A minibinder against a DUF1643 domain-containing protein

The starting design is a helical minibinder of 88 residues that rests two helices and a loop against a DUF1643 domain-containing protein from Gammaproteobacteria. All structures and outcomes here are computed predictions, and real binding may differ.

Target sequence: MYNLYVSNDQDTARFILGKEGKRKLFVIGLNPSTANKEKSDTTVAKVEKVAKLNSFDGFVMANLYPHRSTDPSNLPISVDKGLIKRNIEEIRKQASLDSSPVFWAAWGGNIVTREYLTAAFHQIDALVRELNGTWVNYGELLKGGHPRHPSRLSYSWSFQNFDPNLY

Starting binder sequence: QSPQQQQQARRLQYLQRQLGDEELRPMLRRLQFLLNRIMYLQDGDEDDEYYRRQRRRRRRRNSREIRRLRAKFDRQFSRFLRAVARSQ

Structure prediction before any mutation:
Amino acid sequence: MYNLYVSNDQDTARFILGKEGKRKLFVIGLNPSTANKEKSDTTVAKVEKVAKLNSFDGFVMANLYPHRSTDPSNLPISVDKGLIKRNIEEIRKQASLDSSPVFWAAWGGNIVTREYLTAAFHQIDALVRELNGTWVNYGELLKGGHPRHPSRLSYSWSFQNFDPNLY
Amino acid sequence: QSPQQQQQARRLQYLQRQLGDEELRPMLRRLQFLLNRIMYLQDGDEDDEYYRRQRRRRRRRNSREIRRLRAKFDRQFSRFLRAVARSQ
């Protein structure tokens, strides 16, 4: 099903899920939920469809924090620095294969619920800048200026340039 | 969100775009986090149906935390302004 998949041994963290392509859309959500190598979820299915409709022939679903949870309010209070380090490494491996990669900011307003989520954003943003990439968001920003999470998207929305300096 | 909070958020975002000093940038990022967190605690996440349904109860529990974060923001902002003055 998905030919890009990287998780830890216990599958309690997922770093990368997606499909290879010549022009991939890099999606940064908040944290992974239930999808794995064989089984999609509604968010991943929506992301894949948006990528296809917008002329990307592959996609990479990654997250600010790789810890699996269906409810972001249950994310650990304390960060696992090893998970962050590996998350950045795995995103770099994939994004370095593309010229000027496009990153879809897709984490929602919950980025502010843990300090380590905004810290993770800054690390990913440093990588995006290093690779001469661009940030986009899909649809209108939330009231606080945060990019929308893909769980409730409309396929009639459009990408817009996203200003990383909100954080 | 009060008009003063919205103006502060726009000002911090403007400074983020203009500021090239790597020493000051972490301080500015911290200020931005605190302000964004305060605004989230007041209004919640519009896309999060669970938090939307519990908004009234969260406002009552959040008042003490909002006051704590505002105090922290004020202290950190004073540090930032002094650091800006030293960089002149």
């Amino acid at each position: 099903m998905y030919n890009l998949y990287v998780s830890n041994d216990q599958d309690t963290a997922r770093f990368i899920l997606g499909k290879e392509g010549k022009r991939k859309l890099f999606v940064i959500g908040l944290n992974p939920s239930t999808a794995n190598k064989e089984k999609s979820d509604t968010t991943v299915a929506k992301v894949e469809k948006v990528a296809k409709l917008n002329s990307f022939d592959g996609f990479v679903m990654a997250n600010l924090y790789p810890h699996r949870s269906t409810d972001p309010s249950n994310l650990p209070i304390s960060v696992d620095k090893g998970l962050i380090k590996r998350n950045i490494e795995e995103i770099r491996k994939q994004a370095s294969l593309d010229s000027s990669p496009v990153f879809w900011a897709a984490w929602g307003g919950n980025i502010v619920t843990r300090e380590y989520l905004t810290a993770a954003f800054h690390q990913i943003d440093a990588l995006v800048r290093e690779l001469n990439g661009t940030w986009v968001n899909y649809g209108e920003l939330l009231k606080g200026g945060h990019p929308r999470h893909p769980s409730r998207l409309s396929y009639s929305w459009s990408f817009q340039n996203f200003d990383p300096n909100l954080y | 969100q009060s008009p003063q909070q919205q103006q502060q958020a726009r000002r911090l975002q403007y400074l983020q775009r203009q500021l090239g000093d790597e020493e000051l940038r972490p301080m500015l990022r911290r200020l931005q986090f605190l302000l964004n967190r305060i605004m989230y605690l007041q209004d919640g996440d519009e896309d999060d149906e669970y938090y939307r349904r519990q908004r009234r109860r969260r406002r009552r529990r959040n008042s003490r935390e909002i006051r704590r974060l505002r105090a922290k923001f004020d202290r950190q902002f004073s540090r930032f302004l002094r650091a800006v003055a030293r960089s002149q």

On the binder's first helix, Gln13, Gln16 and Arg17 meet the target between Asp163 and Tyr167. The second helix reaches the same stretch through Gln32 and Asn36, and lays Phe33, Arg37 and Tyr40 along the target segment from Gly109 to Glu115. An acidic binder loop, including Asp45, Glu46, Asp47 and Glu49, then faces a basic patch formed by target Lys143, Arg148 and Arg152. Each candidate is made by editing the template, meaning the best binder so far, which at first is the starting design.

The first candidate, Arg37→Glu/Asp45→Glu, ranks far lower than the template. Arg37 originally lies against target Val112, and Asp45 forms a hydrogen bond to the backbone of target Gly109. The edits reverse one charge and lengthen an acidic side chain, but the candidate cannot be placed reliably on the target, so the cause is unresolved.

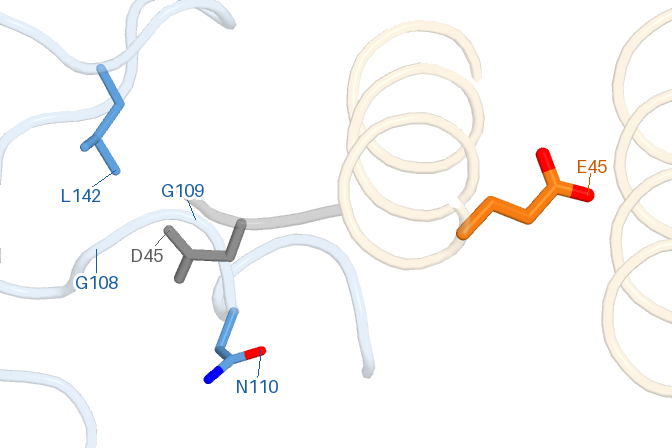
Asp45→Glu, overlaid on the template's pose near target Gly109 and Asn110, with the old side chain gray, the new one orange and target residues blue. Throughout, dashed lines are the polar contacts of just the one model drawn; the discussion ignores those that don't recur across predictions.

Arg30→Gln, on the second helix, is predicted to be neutral, and the template stays. The salt bridge to target Glu115 gives way to a glancing contact, while binder Tyr50 gains packing against target Asp71. Either the charge pair contributes little or the new contact offsets its loss.

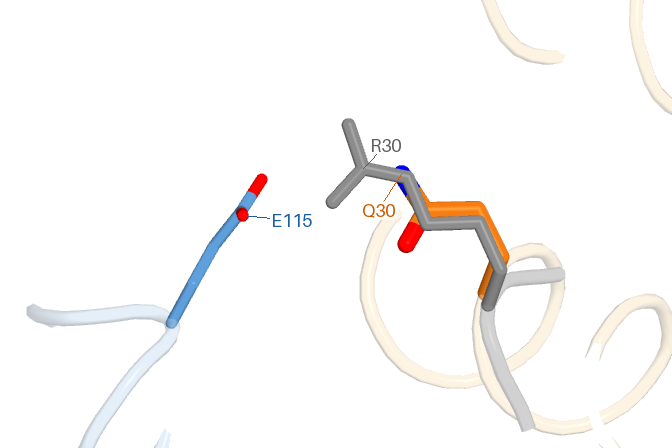
Arg30→Gln beside target Glu115.

Gln1→Lys/Arg37→Met/Glu49→Leu ranks lower. In the template, Gln1 only brushes target Lys143 and Gly144, Arg37 rests on target Val112, and Glu49 pairs with target Arg152. Removing an acid and adding a lysine near a basic patch could be unfavorable, though the candidate has no dependable pose in which to check this.

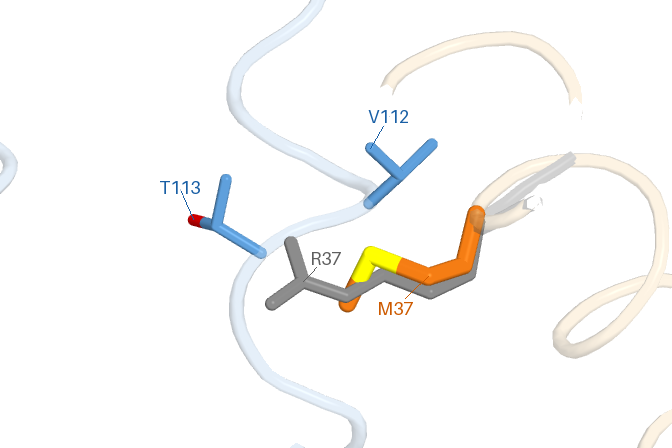
Arg37→Met with target Val112 and Thr113.

Arg17→His/Arg25→Ser/Phe33→Val is predicted to be strongly deleterious. It replaces the arginine that forms a salt bridge with target Asp163, another that grazes target Asn165, and the ring that covers target Val112, Arg114 and Glu115. The new contacts are uncertain. All the replacements are shorter, so lost reach is plausible, but no single edit can be blamed.

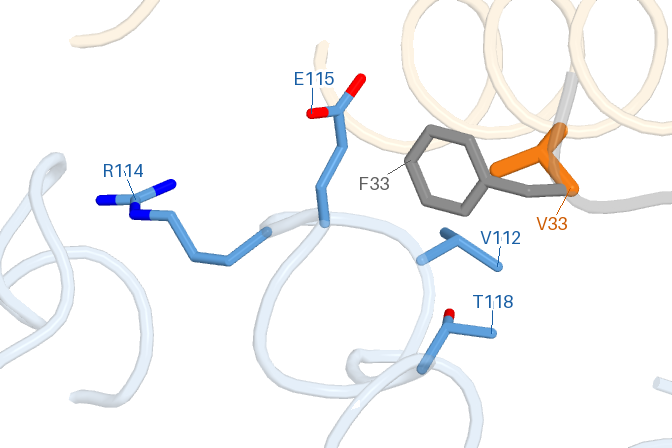
Phe33→Val among target Val112, Arg114, Glu115 and Thr118.

With Arg29→Met/Tyr40→Thr, both on the second helix, the design ranks far lower. Arg29 hydrogen-bonds to target His122, while Tyr40 spreads over target Gly109, Val112 and Thr113 and bonds to Asn110. Methionine lacks arginine's donor groups and threonine cannot span the area of a ring, which may be why no well-defined complex emerges.

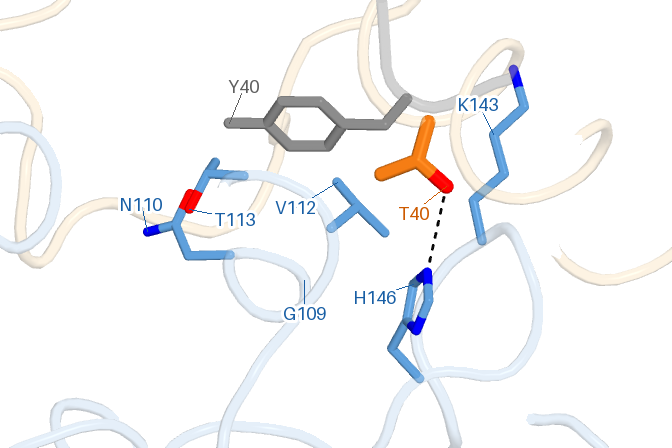
Tyr40→Thr near target Gly109, Asn110, Val112 and Thr113.

The loop edit Glu46→Pro is predicted to be deleterious. Glutamate lies along target Lys143 and hydrogen-bonds to its backbone, whereas the proline candidate's placement is unreliable. Proline has no polar side chain and restricts the loop's shape, and either property could matter.

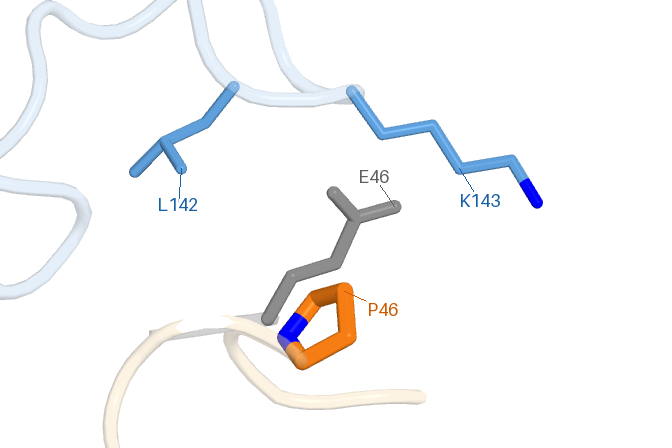
Glu46→Pro next to target Leu142 and Lys143.

One residue earlier, Asp45→Thr ranks about level with the template and is not adopted. The hydrogen bond to the backbone of target Gly109 disappears, leaving threonine in faint contact with that residue and Asn110. This bond therefore seems dispensable.

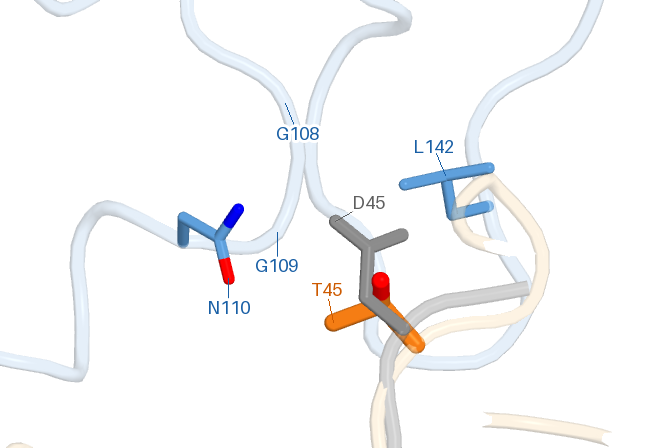
Asp45→Thr with target Gly108, Gly109, Asn110 and Leu142.

Arg29→Gln is predicted to be neutral, so the starting design remains the template. Glutamine still leans on target His122 but no longer hydrogen-bonds to it, suggesting that an uncharged polar side chain serves about as well here.

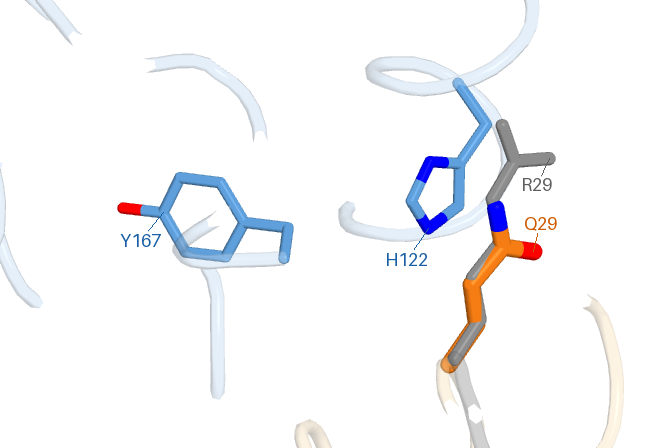
Arg29→Gln near target His122 and Tyr167.

The pair Arg25→Lys/Asn36→Thr ranks far lower. Arg25 has only marginal contact with target Asn165, while Asn36 bonds to the backbone of target Leu166. Lysine preserves the charge, whereas threonine moves the polar group and puts a branch next to the helix backbone. Position 36 is thus the likelier cause, although the edits are not separated and the resulting pose is uncertain.

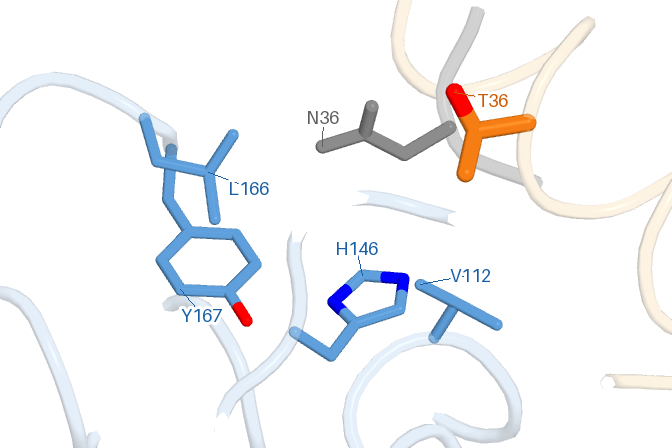
Asn36→Thr among target Val112, His146, Leu166 and Tyr167.

For Gln13→Ala/Arg29→Leu, the prediction is strongly deleterious. In the template, Gln13 bonds to target Asp163 and lies against Leu166, and Arg29 engages target His122. Neither new side chain can form hydrogen bonds, and no trustworthy arrangement is found. Since glutamine at 29 gives up the His122 bond without penalty, the cost probably comes from trimming residue 13, from leucine itself, or from both.

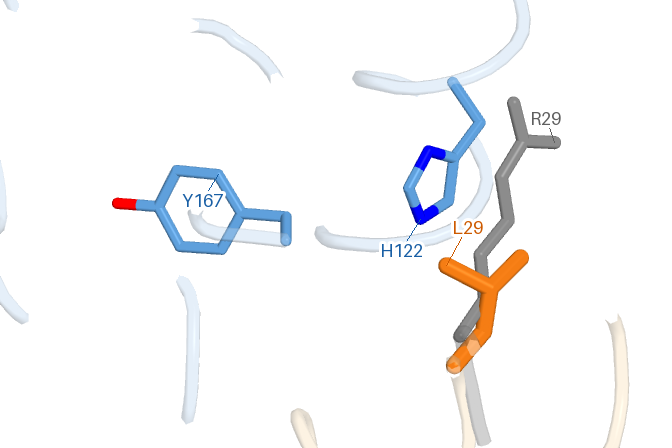
Arg29→Leu beside target His122 and Tyr167.

Phe33→Trp/Asp47→Glu ranks higher and becomes the template. Tryptophan keeps the phenylalanine's contacts, extends to target Thr118 and hydrogen-bonds to the backbone of target Val112, as an indole can and a phenyl ring cannot. Glu47 stays against target Leu142, trades the salt bridge with Arg148 for packing, and bonds to the backbone of His149. These gains apparently outweigh the loss of the Tyr40 contact with target Thr113, the Asp45 bond to target Gly109 and the Glu49 salt bridge to target Arg152. Each edit's share is unknown.

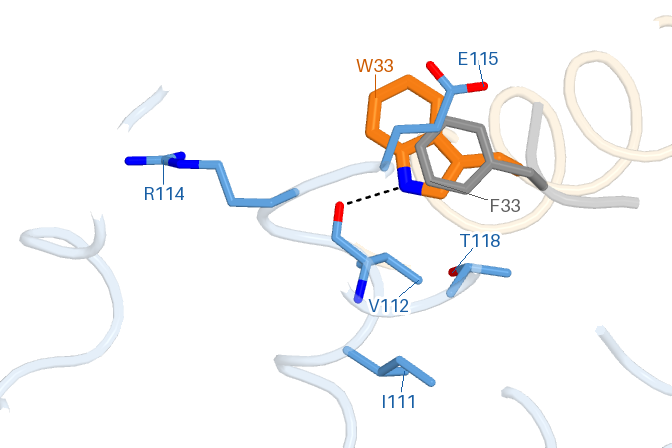
Phe33→Trp with target Val112, Arg114, Glu115 and Thr118.

On this template, Tyr40→Ile is predicted to be strongly deleterious. Tyrosine covers target Gly109 and Val112 and bonds to Asn110, while with isoleucine the binder has no convincing position. Hydrophobic character alone seems insufficient. A need for the flat ring, its distant hydroxyl or both would also fit the earlier threonine candidate.

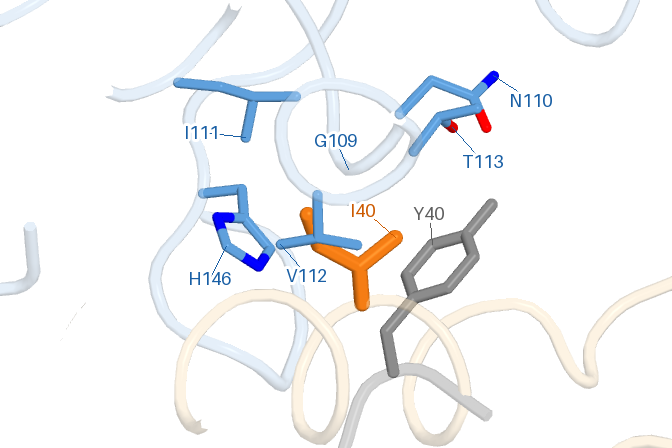
Tyr40→Ile, overlaid on the template's pose near target Gly109, Asn110 and Val112.

Gln13→Met/Arg30→Leu ranks lower. Residue 13 shifts its packing from target Asn165 to Leu166, and Leu30 scarcely reaches target Glu115, the arginine's salt-bridge partner. Binder Tyr40 regains target Thr113, but Trp33 loses its bond to target Val112. Nonpolar contact seems a poor exchange for these polar interactions, though either edit could be responsible.

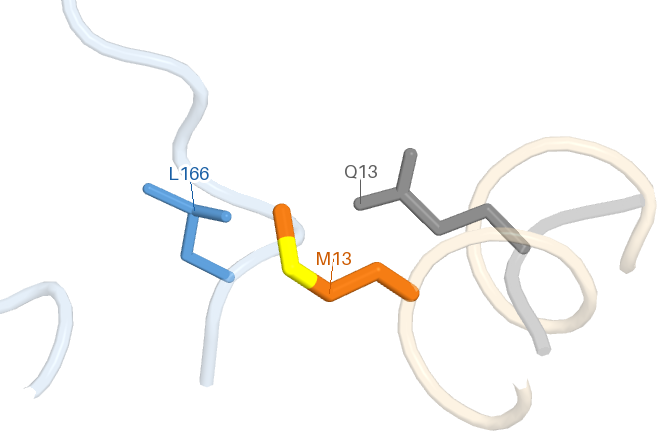
Gln13→Met beside target Leu166, with the template overlaid on the candidate's pose.

Gln16→Asn/Asn36→Gln/Glu47→Asp is predicted to be strongly beneficial, and all three edits pass into the template. Beforehand, Gln16 has no persistent contact and Asn36 only skims the target. The shorter Asn16 now bonds to the backbone of target Asn165 and Tyr167, while the longer Gln36 fits against target His146 and Tyr167 and bonds to the backbone of Leu166. Asp47 returns to the salt bridge with target Arg148, giving up glutamate's packing and backbone bond.

Elsewhere, binder Gln13 gains a bond to target Asp163 and Tyr40 touches target Thr113, while Trp33 loses its bond to target Val112 and its contact with Arg114. Hydrogen bonds demand precise distances, so better-matched amide lengths plausibly explain the gain, although this candidate isolates none of its edits.

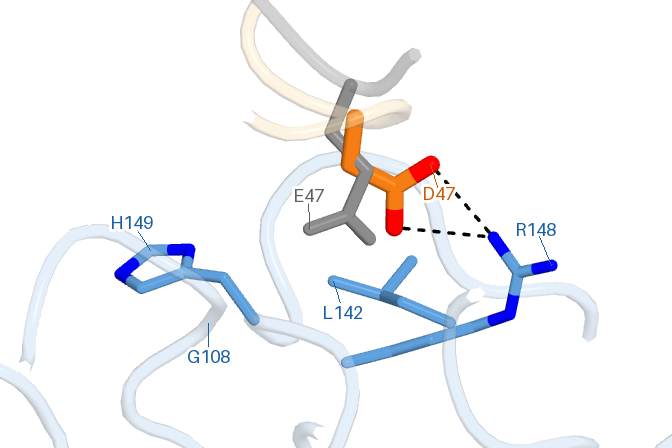
Glu47→Asp among target Leu142, Arg148 and His149.

The next candidate, Gln6→Glu/Arg37→Gln/Met39→Gln, ranks lower. Binder residues 6 and 39 remain at the fringe, near target Lys143 and Gly144. Gln37 replaces arginine's packing against target Val112 with a hydrogen bond to its backbone. Binder Trp33 and Gln36 gain contact with that valine, while Tyr40 loses target Gly109. These mixed changes do not clearly explain the decline.

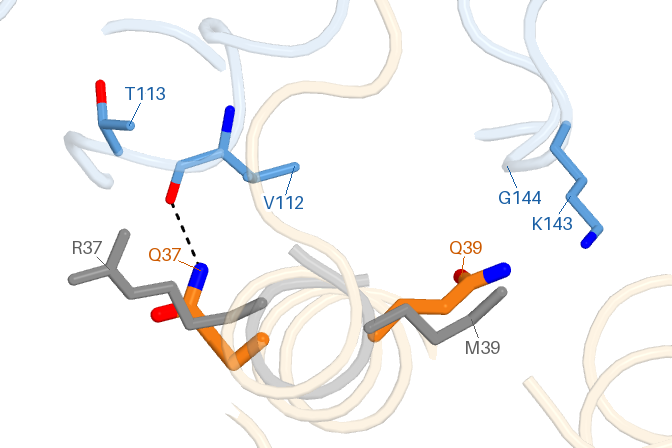
Arg37→Gln/Met39→Gln with target Val112, Thr113, Lys143 and Gly144.

Made alone, Asp47→Glu is predicted to be beneficial and is carried forward. In place of the salt bridge to target Arg148, glutamate lies against target Leu142, Arg148 and His149 and bonds to the His149 backbone. Neighboring binder Glu46 adds a bond to the backbone of target Gly144. The extra methylene appears to seat the loop more closely. It also suggests that the earlier triple edit owes its gain to position 16, position 36 or both.

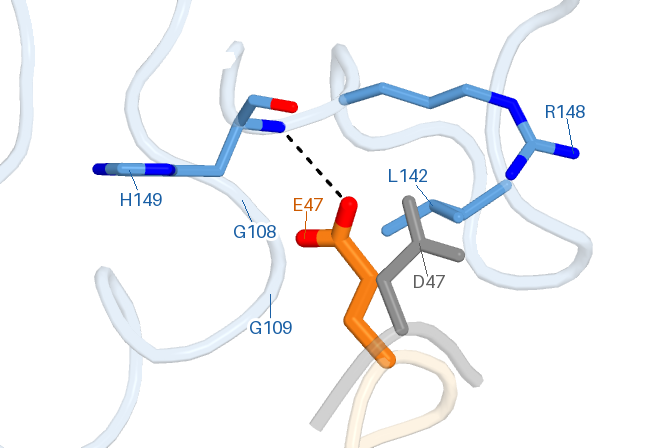
Asp47→Glu near target Leu142, Arg148 and His149.

Gln6→Leu/Arg30→Gln/Gln36→Gly ranks far lower. Residue 6 stays peripheral, and Gln30 keeps a hydrogen bond to target Glu115 where there was a salt bridge. Gly36 loses glutamine's contacts with target His146, Leu166 and Tyr167, and binder Glu46 releases target Gly144. Because Arg30→Gln is neutral on the starting design, suspicion falls mainly on glycine, which removes a side chain and tends to destabilize helices.

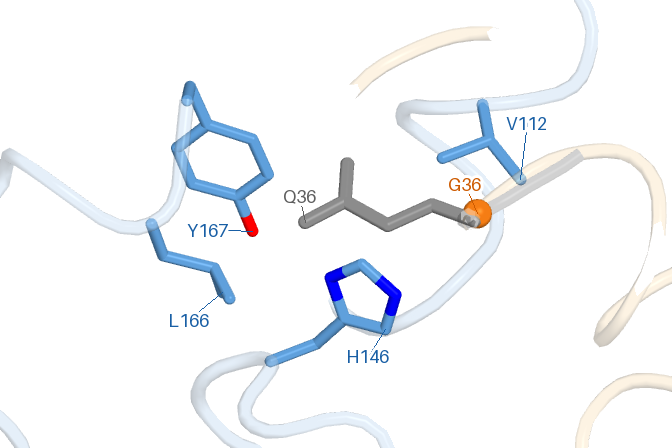
Gln36→Gly with target Val112, His146, Leu166 and Tyr167.

Ser2→Thr/Ala9→Leu/Glu46→Pro is predicted to be deleterious. On the first helix, residue 2 still makes no lasting contact and Leu9 just reaches target Gly144. Pro46 sits against target Gly109 and Leu142 but lacks glutamate's bonds to the backbone of Lys143 and Gly144. Binder Gln13 exchanges target Asp163 and Asn165 for a bond to Leu166, Gln32 loses its bond to target Asn165, and Trp33 recovers contacts with target Val112 and Arg114. Proline is a likely contributor, since it also lowers the starting design's rank on its own.

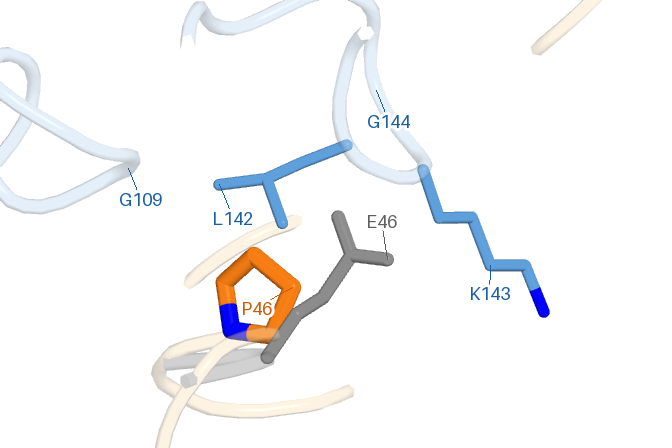
Glu46→Pro among target Gly109, Leu142, Lys143 and Gly144.

The best design overall carries Gln16→Asn/Phe33→Trp/Asn36→Gln/Asp47→Glu. It ranks far higher than the starting design, and its interface is predicted with confidence.

Final binder sequence: QSPQQQQQARRLQYLNRQLGDEELRPMLRRLQWLLQRIMYLQDGDEEDEYYRRQRRRRRRRNSREIRRLRAKFDRQFSRFLRAVARSQ

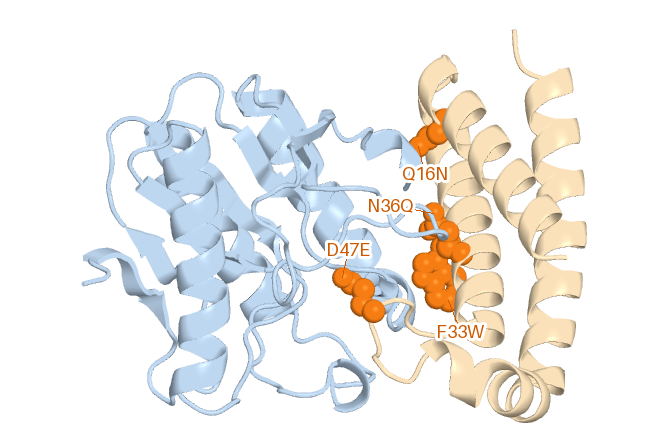
The whole final complex, with the target pale blue, the binder pale orange and the side chains that differ from the start as orange spheres.

Against this target, the predictions favor polar side chains of the length needed to reach exposed backbone. Binder Asn16, Gln32 and Gln36 do this along target Asn165 to Tyr167, supported by binder Gln13 and Arg17 at target Asp163. In the loop, Glu46 reaches the backbone of target Lys143 and Gly144, and glutamate at 47 is preferred to aspartate even at the cost of a salt bridge. The second helix is favored with large aromatic residues: tyrosine at 40 over target Gly109 to Thr113, and tryptophan at 33 against target Glu115, although tryptophan is never tested alone and its hydrogen bond does not persist.

Binder positions 29, 30 and 45 appear more forgiving, each accepting an uncharged polar residue in the starting design. The predictions argue most directly against isoleucine at 40 and proline at 46. With less certainty, because the edits come in groups, they also disfavor threonine at 40, threonine or glycine at 36, valine at 33, nonpolar residues at 13, 29 and 30, and replacement of Arg37.